# Fitting a minibinder to the flagellar chaperone FliS

The target is the flagellar secretion chaperone FliS from Gammaproteobacteria: MAVAPTNAALVMEENVNELTAHQVISLLLNGALERVSQAKACIRDGNEQDKVLLVQKILGIINGLRESLNMEAGGEIAVNLDSLYSYMTERLQTCQEKEEMLALTEVGKLIENVRQGWDGISVANAE

The starting design is a 63-residue minibinder: LDFLKEIKNNPDKRNQARAAMGLPSASDDSEEAKELARRTLRRARRLAMKFLGLSEEELDRIV

Co-folded model of the target and the binder:
Amino acid sequence: MAVAPTNAALVMEENVNELTAHQVISLLLNGALERVSQAKACIRDGNEQDKVLLVQKILGIINGLRESLNMEAGGEIAVNLDSLYSYMTERLQTCQEKEEMLALTEVGKLIENVRQGWDGISVANAE
Amino acid sequence: LDFLKEIKNNPDKRNQARAAMGLPSASDDSEEAKELARRTLRRARRLAMKFLGLSEEELDRIV
Repeated sequence: MAVAPTNAALVMEENVNELTAHQVISLLLNGALERVSQAKACIRDGNEQDKVLLVQKILGIINGLRESLNMEAGGEIAVNLDSLYSYMTERLQTCQEKEEMLALTEVGKLIENVRQGWDGISVANAE
Repeated sequence: LDFLKEIKNNPDKRNQARAAMGLPSASDDSEEAKELARRTLRRARRLAMKFLGLSEEELDRIV
């Protein structure tokens, strides 16, 4: 009884998939921002263990987005995003403890800029 | 960072940003575009489950 999805189901799924992919990527960017905010709170509270875990999650998201870049199709935008993600990663990985708050603040601003650019893209704009 | 600001008001930059993140052009309904969208969604969901701790059910509710 297992049958491949019908053509109509595939068409509907693919339209939803494009919209859903845009939304999930936006969720990833927002999730990274939330973790930046939480990591900053952990620094203020002296919670080193949670801060380390949160920074690891932030780096995981950034690296995942970087690995998902399509450098061939994305042209200059993909190159610029790759450089930006590389900078974010290096900034967090090489900062001294006394500069962690500043590094998180800077990386957070960069992620917010990426999120705003991404959220401004119409996924289903057919006209 | 100026390139991010240009995306909002420039259709070519918006399509380039879509392509950079693995999405097809806005009006592309070819078979290749449909397959690209499916792969991109699968990768994005995998990242969300791994790093945001979301279940498949939670991700399905985003739709």

The site is mostly helical and largely nonpolar. The binder's first two helices lie against a surface that includes target Ile77, Leu81, Trp118 and Ile121. A loop then crosses target His22, and the third helix runs past target Val24 and Leu28 toward Arg35, with the fourth touching target Leu27. All structures here are predictions, and each edit's effect on binding is computed from them rather than measured.

Each trial edits the incumbent, meaning the best design so far.

## The helical contact surfaces

Trial 1 combines Met21Phe in helix 2 with Lys34Arg in helix 3, and the pair is predicted to be neutral. The phenylalanine keeps methionine's contacts with target Ile25 and Trp118 and also reaches Leu81, while the arginine settles against target Glu14, which lysine only grazed. The added contact brings no evident advantage, and the starting design remains the incumbent.

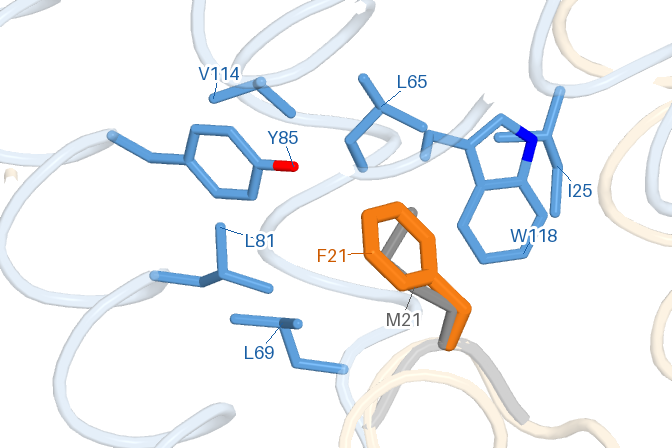
Met21Phe, with the old side chain in gray, the new one in orange and target residues including Ile25, Leu81 and Trp118 in blue. In every panel, a dashed line is a polar contact in that particular model; the description keeps to bonds found in a majority of the models.

Trial 2 makes Ala17Gln in helix 2 and Phe51Ala in helix 3, and predicted binding is much weaker. Where alanine made only light contact, Gln17 hydrogen-bonds to the backbone of target Val114 and Trp118. Ala51 keeps target Ile61 but loses Gly60, and binder Lys13 loses its salt bridge to target Glu76. Burying a larger polar group may cost more than its hydrogen bonds repay, though removing the ring could also be responsible.

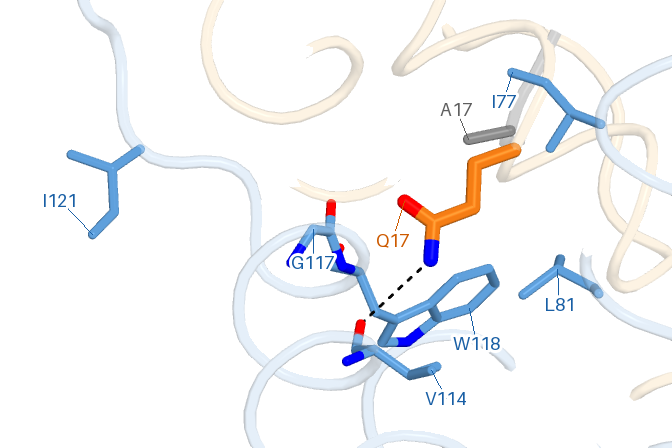
Ala17Gln beside target Val114, Gly117 and Trp118.

With Leu4Ile in helix 1 and Arg43Pro in helix 3, the design in trial 3 is expected to be a far weaker binder. Leu4 rested on target Asn113 and Val114, and Arg43 brushed target Ser68, but the variant cannot be placed reliably. Proline lacks the backbone hydrogen needed within a helix, making it the likelier culprit, although the edits are not separated.

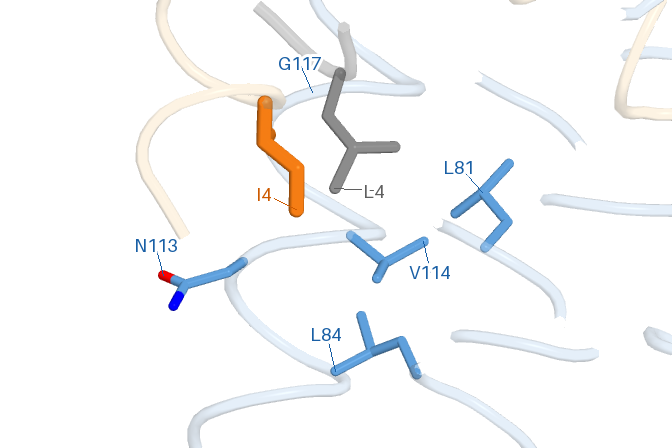
Leu4Ile near target Leu81, Asn113 and Val114.

Trial 4 pairs Ile7Met in helix 1 with Lys50Leu in helix 3, leaving predicted affinity about the same. Methionine preserves the nonpolar contacts with target Ile77 and Ile121 and adds Gly117. Binder position 50 only skims target Lys57 with either side chain, so leucine seems to have little to grip. Neither edit is kept.

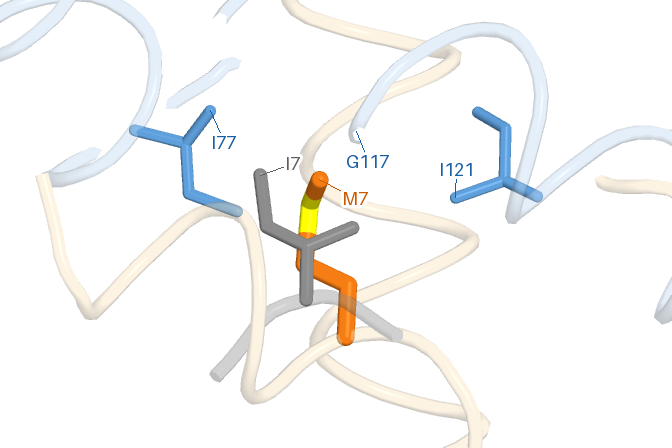
Ile7Met with target Ile77, Gly117 and Ile121.

## The far end of helix 3

Trial 5 makes Leu47Val alone, and the predicted effect is negative. The shorter side chain still meets target Leu28 but trades Gly64 for Ile61. Farther away, the binder loses its salt bridge to target Glu76 and its hydrogen bond to the backbone of target Ile77. Valine branches close to the backbone and suits helices less well, so it may change how the whole binder sits.

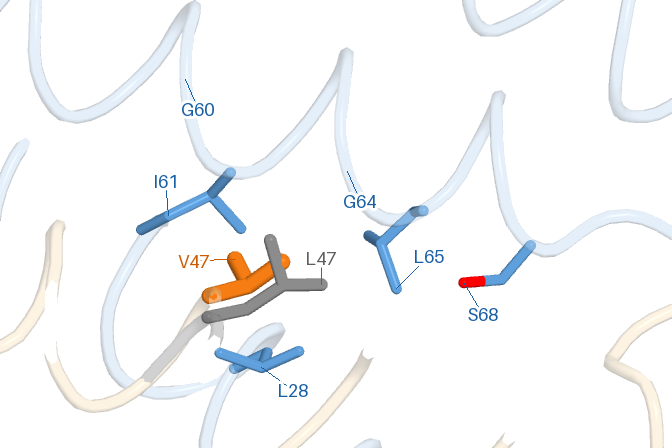
Leu47Val among target Leu28, Ile61 and Gly64.

In trial 6, Ala48Val and Leu52Pro are together predicted to be strongly deleterious. Ala48 lay at the edge of target Val24 and Leu28, while Leu52 covered target Leu27, Leu28 and Gly31 and hydrogen-bonded through its backbone to Arg35. No dependable arrangement emerges for the variant. Proline could distort the helix end, and valine could crowd a space suited to alanine.

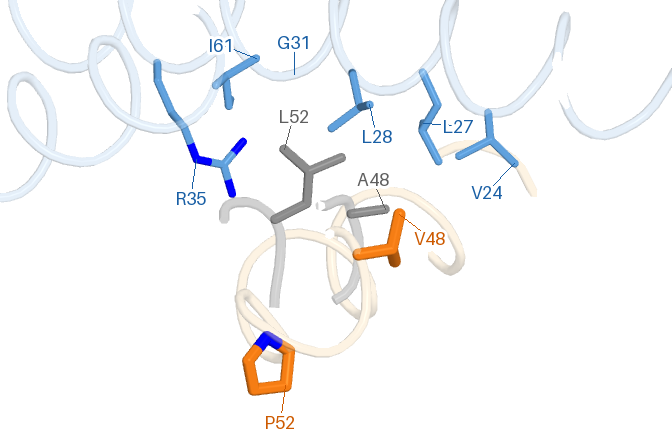
Leu52Pro and Ala48Val laid onto the earlier design's pose, near target Val24, Leu27, Leu28 and Arg35.

Trial 7 tests Phe51Gln, and predicted binding is essentially unchanged. Glutamine lies against target Gly60 and Ile61 as the ring did, and new contacts appear elsewhere, including a hydrogen bond from binder Arg18 to target Asn125. Position 51 apparently does not require an aromatic ring, but the incumbent stays.

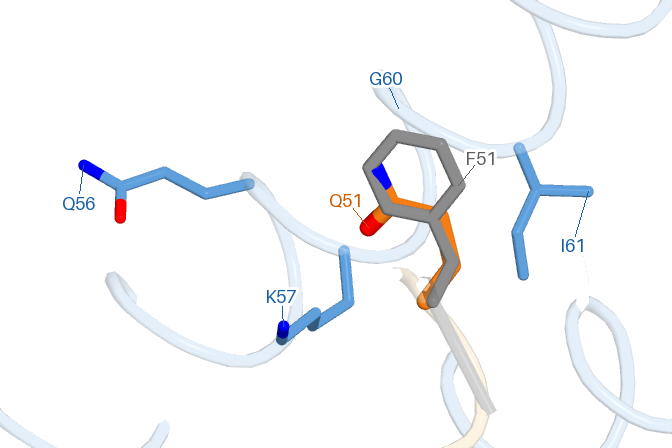
Phe51Gln beside target Lys57, Gly60 and Ile61.

Trial 8 repeats Phe51Gln and adds Leu52Asp, and predicted affinity is far lower. The variant has no trustworthy placement on FliS. Since glutamine alone was tolerated, the evidence points to aspartate, which would put a negative charge where leucine met the oily side chains of target Leu27 and Leu28.

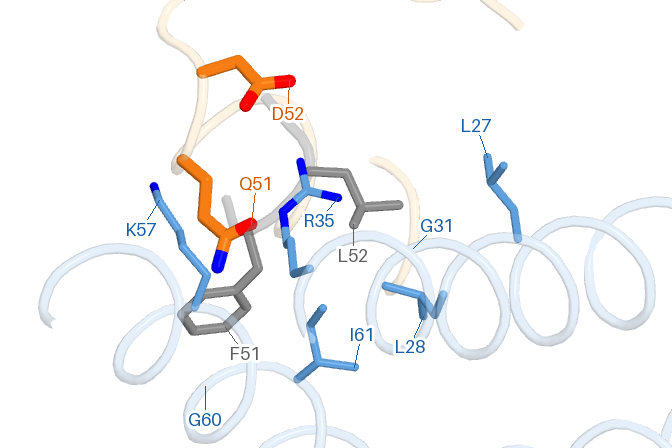
Leu52Asp and Phe51Gln superimposed on the earlier design's pose, with target Leu27, Leu28, Arg35 and Ile61.

## Helix 2 and the following loop

Gln16Met, the edit in trial 9, is predicted to be neutral. Methionine keeps the contacts with target Gly74, Gly75 and Ile77 but cannot make glutamine's hydrogen bond to the Ile77 backbone. That bond seems dispensable when a side chain of similar length covers the same surface. The edit is not retained.

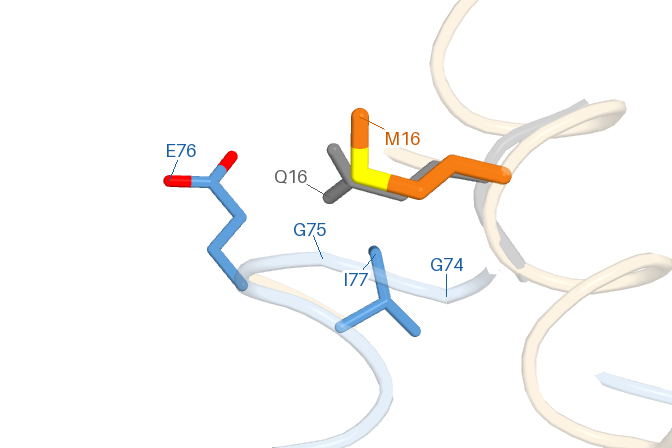
Gln16Met along target Gly74, Gly75, Glu76 and Ile77.

Trial 10 introduces Ile7Phe and Met21Tyr, and the result is expected to be a weaker binder. Phe7 adds target Gly117 to its neighbors. Tyr21 keeps target Ile25 and Trp118, extends to Leu65, Leu69 and Leu81, and hydrogen-bonds to Tyr85. These richer contacts do not explain the decline, though the bulk of either ring might strain the fit.

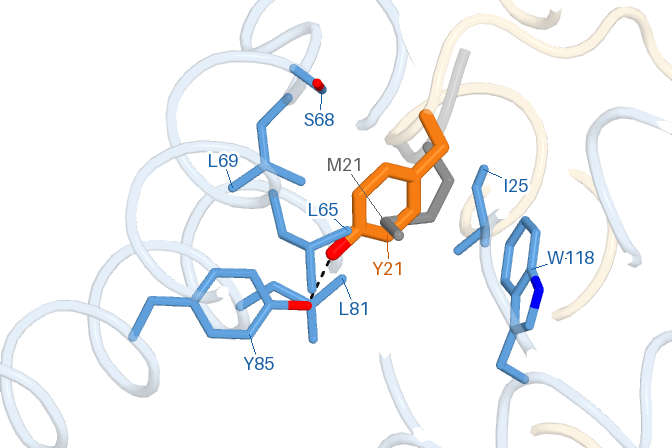
Met21Tyr surrounded by target Ile25, Leu65, Leu69, Tyr85 and Trp118.

Trial 11 places Leu23Trp in the loop, and the predicted effect is strongly negative. Leucine sat against target His22 and Trp118, whereas tryptophan lies on Glu18 and Ala21. The distant backbone hydrogen bond from binder Leu52 to target Arg35 also disappears. The large ring probably cannot fit leucine's niche, and its new location seems a poor substitute.

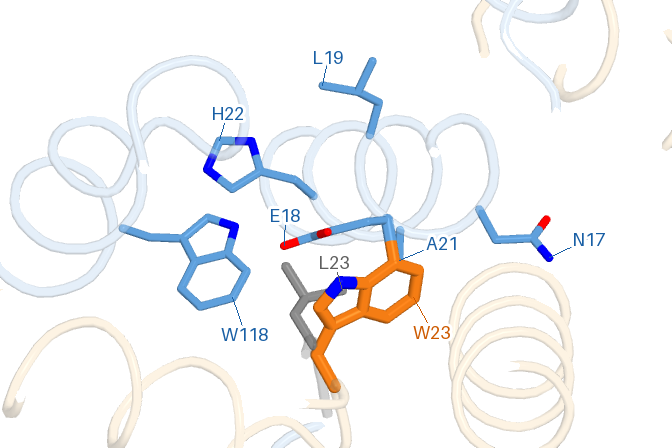
Leu23Trp with target Glu18, Ala21, His22 and Trp118.

## The Arg35 patch and the polar rim

Trial 12 joins Lys34Arg with Leu52Met, and predicted binding is stronger. Met52 retains the contacts with target Leu27, Leu28 and Gly31 and the backbone hydrogen bond to Arg35, and now also nestles against that arginine. Arg34, like the lysine before it, hardly reaches target Glu14. Methionine's flexible, nonpolar reach is the more plausible cause, though it is not tested alone. Both edits enter the new incumbent.

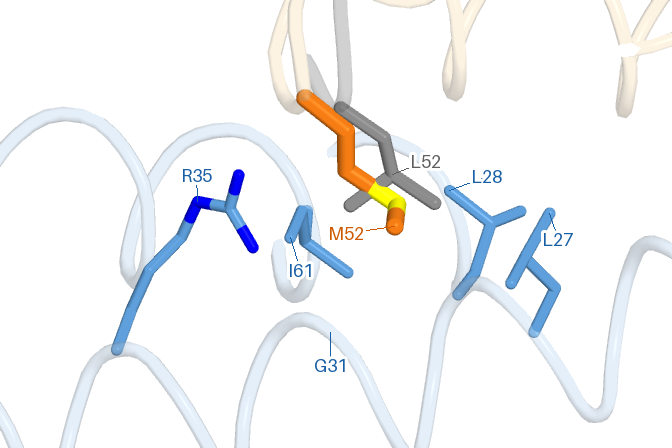
Leu52Met against target Leu27, Leu28, Gly31 and Arg35.

For trial 13, Lys13Thr in helix 2 and Val63Ser at the binder's C-terminus, the predicted effect is negligible. In this incumbent Lys13 contacts target Ile77, and threonine does the same. Serine largely gives up valine's contact with target Thr20, suggesting that the tip of the chain contributes little. The incumbent is unchanged.

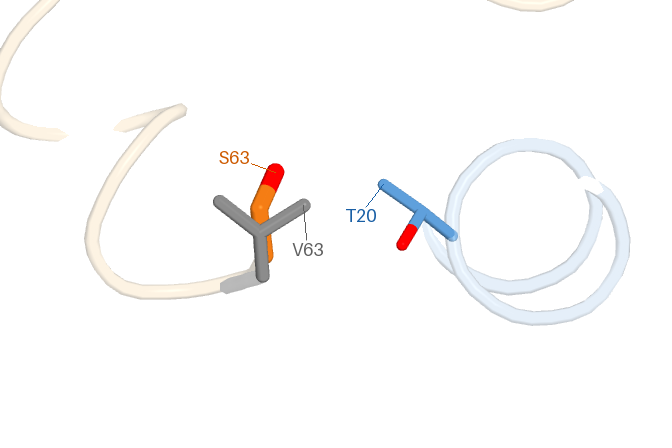
Val63Ser next to target Thr20.

Trial 14 brings Arg18Lys in helix 2 together with Phe51Tyr, and predicted affinity holds roughly level. Lysine preserves the positive charge, the salt bridge to target Glu18 and the contact with Ile121. Tyrosine stays on target Gly60 and Ile61, and its backbone gains a hydrogen bond to Arg35. Both conservative edits appear tolerated, but neither is carried forward.

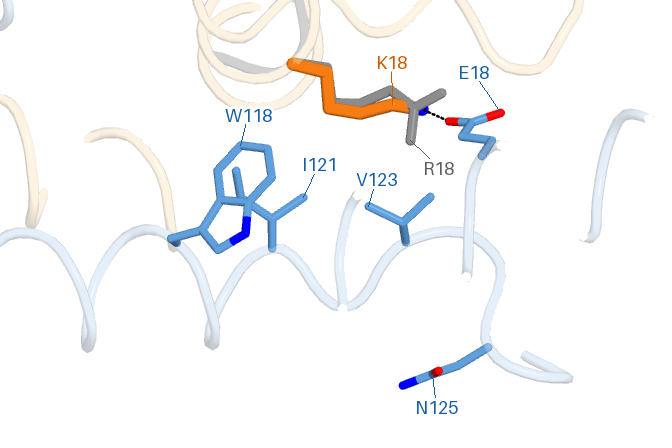
Arg18Lys near target Glu18 and Ile121.

## Helix 1 and the central loop

Trial 15 makes Phe3Trp in helix 1 and Ser27Gly in the loop, a combination predicted to be beneficial. Phenylalanine touched target Asn80 and Leu81. Tryptophan spans target Ile77, Leu81, Val114, Gly117 and Trp118 and hydrogen-bonds to the Asn113 backbone, while binder Leu1 and Leu4 give up contacts. The broader ring may fill this surface better. Position 27 has no lasting contact before or after, though glycine could help the loop bend. This variant becomes the incumbent.

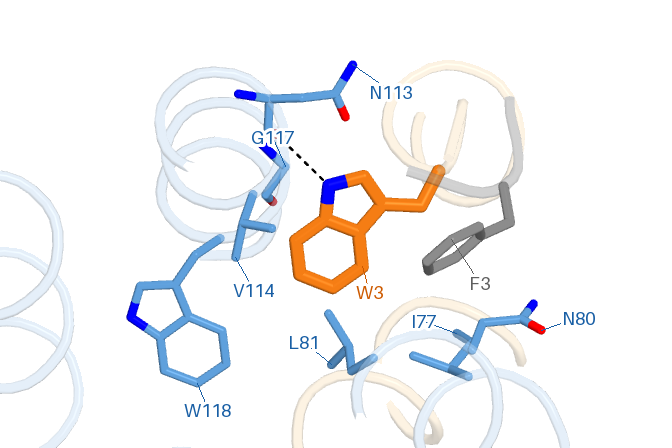
Phe3Trp among target Ile77, Leu81, Asn113, Val114 and Trp118.

With the loop edits Leu23Val and Pro24Val in trial 16, predicted affinity is lower. Val23 still reaches target Trp118 but loses His22, and Val24 touches target Glu18 as proline did. Binder Arg18 loses its salt bridge to that glutamate, and binder Trp3 its hydrogen bond. Shorter reach at position 23 or a loop loosened by removing proline could account for the result.

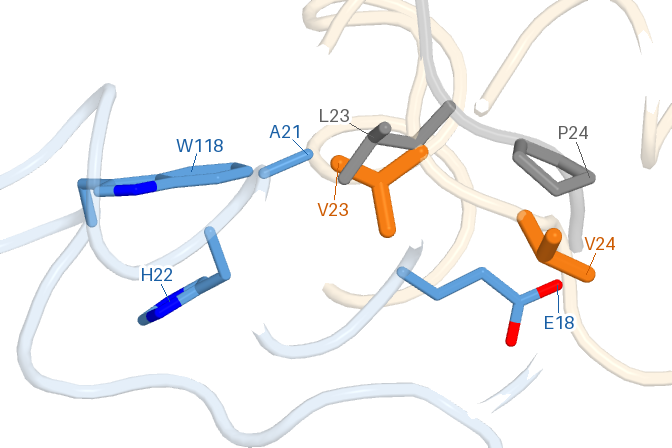
Leu23Val and Pro24Val beside target Glu18, His22 and Trp118.

Trial 17 combines Ile7Thr with Phe51Tyr and is predicted to be deleterious. Threonine keeps target Ile121 but loses Gly117. Tyrosine holds target Gly60 and Ile61, adding Gly64 and a hydrogen bond to Asn63. Because tyrosine was tolerated in trial 14, suspicion falls on the smaller, more polar threonine, although that comparison involves a different background.

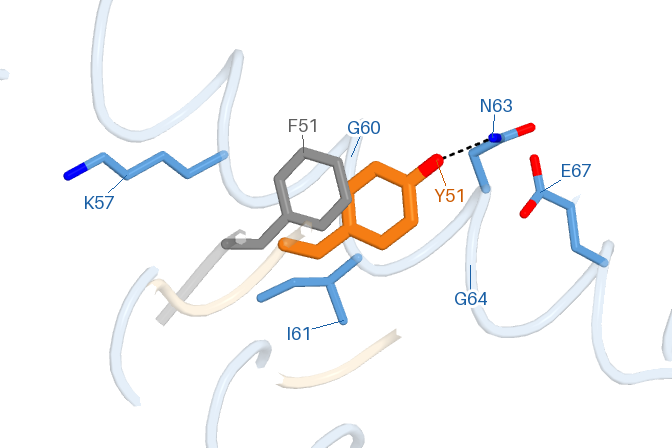
Phe51Tyr with target Gly60, Ile61, Asn63 and Gly64.

Trial 18 makes Lys8Pro in helix 1, and the design is expected to be a stronger binder. Lysine had no consistent partner, whereas proline rests on target Gly120. Binder Leu4 regains target Asn113 and Val114, while Trp3 picks up target Asn80 and releases Ile77, Val114 and its hydrogen bond to Asn113. The compact ring may suit the exposed backbone at a glycine, or it may reshape the end of the helix. The edit joins the incumbent.

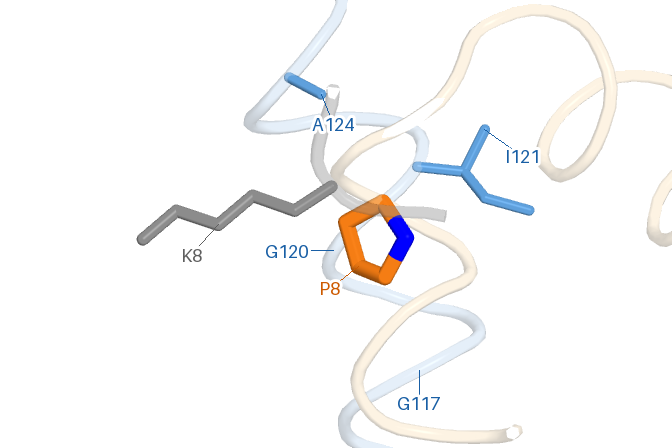
Lys8Pro near target Gly117, Gly120 and Ile121.

Trial 19 pairs Ala19Gly in helix 2 with Leu23Lys, and predicted binding is far weaker. Ala19 touched target Ala73 and Leu23 sat against target His22 and Trp118, but the variant's position is too uncertain to assign contacts. Lysine would bring charge into leucine's niche, and glycine could loosen the helix, so either may contribute. Both are discarded.

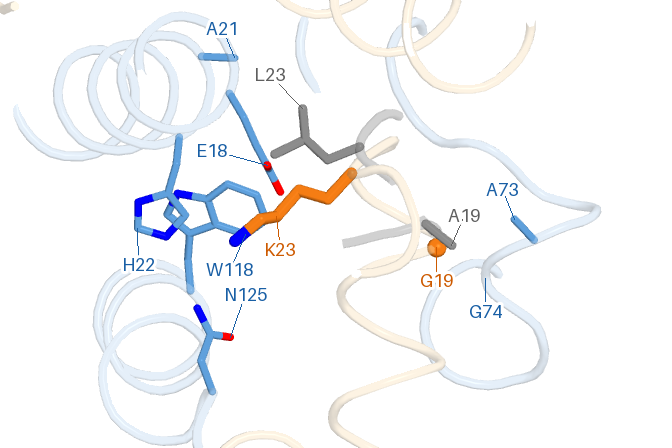
Leu23Lys and Ala19Gly with target His22, Ala73 and Trp118.

## The whole interface

The best design is the one from trial 18, carrying Phe3Trp, Lys8Pro, Ser27Gly, Lys34Arg and Leu52Met. Its interface is modelled with confidence, and its predicted binding is much stronger than that of the starting design.

Its sequence is: LDWLKEIPNNPDKRNQARAAMGLPSAGDDSEEARELARRTLRRARRLAMKFMGLSEEELDRIV

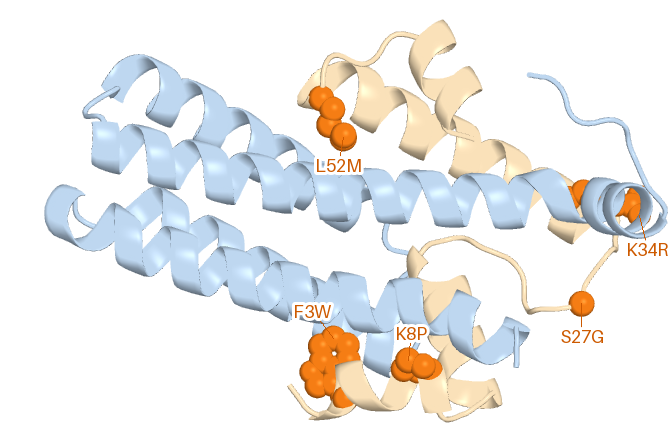
The final complex, with the target in pale blue, the binder in pale orange and the side chains that differ from the start as orange spheres.

Against FliS, the predictions favor nonpolar side chains sized to each patch. On binder helix 1, that means tryptophan at position 3 near target Leu81, leucine at 4, isoleucine at 7 and proline at 8 against target Gly120. Of the retained edits, only that proline was tested alone. In the middle of the binder, Met21 and Leu23 lie against target Trp118. Position 21 appears to accept phenylalanine, but every variant that replaces Leu23 has lower predicted affinity. A positive side chain at binder position 18 maintains the salt bridge to target Glu18.

On helix 3, the predictions favor leucine at 47 and methionine at 52, both meeting target Leu28, while position 51 accepts phenylalanine, glutamine and probably tyrosine. They argue against aspartate at 52, a bulky ring at 23 and valine at 47, and, less directly, against proline within helix 3 or threonine at 7. Extra contacts and hydrogen bonds do not reliably raise predicted affinity, so each edit is best judged by how the whole binder sits afterward.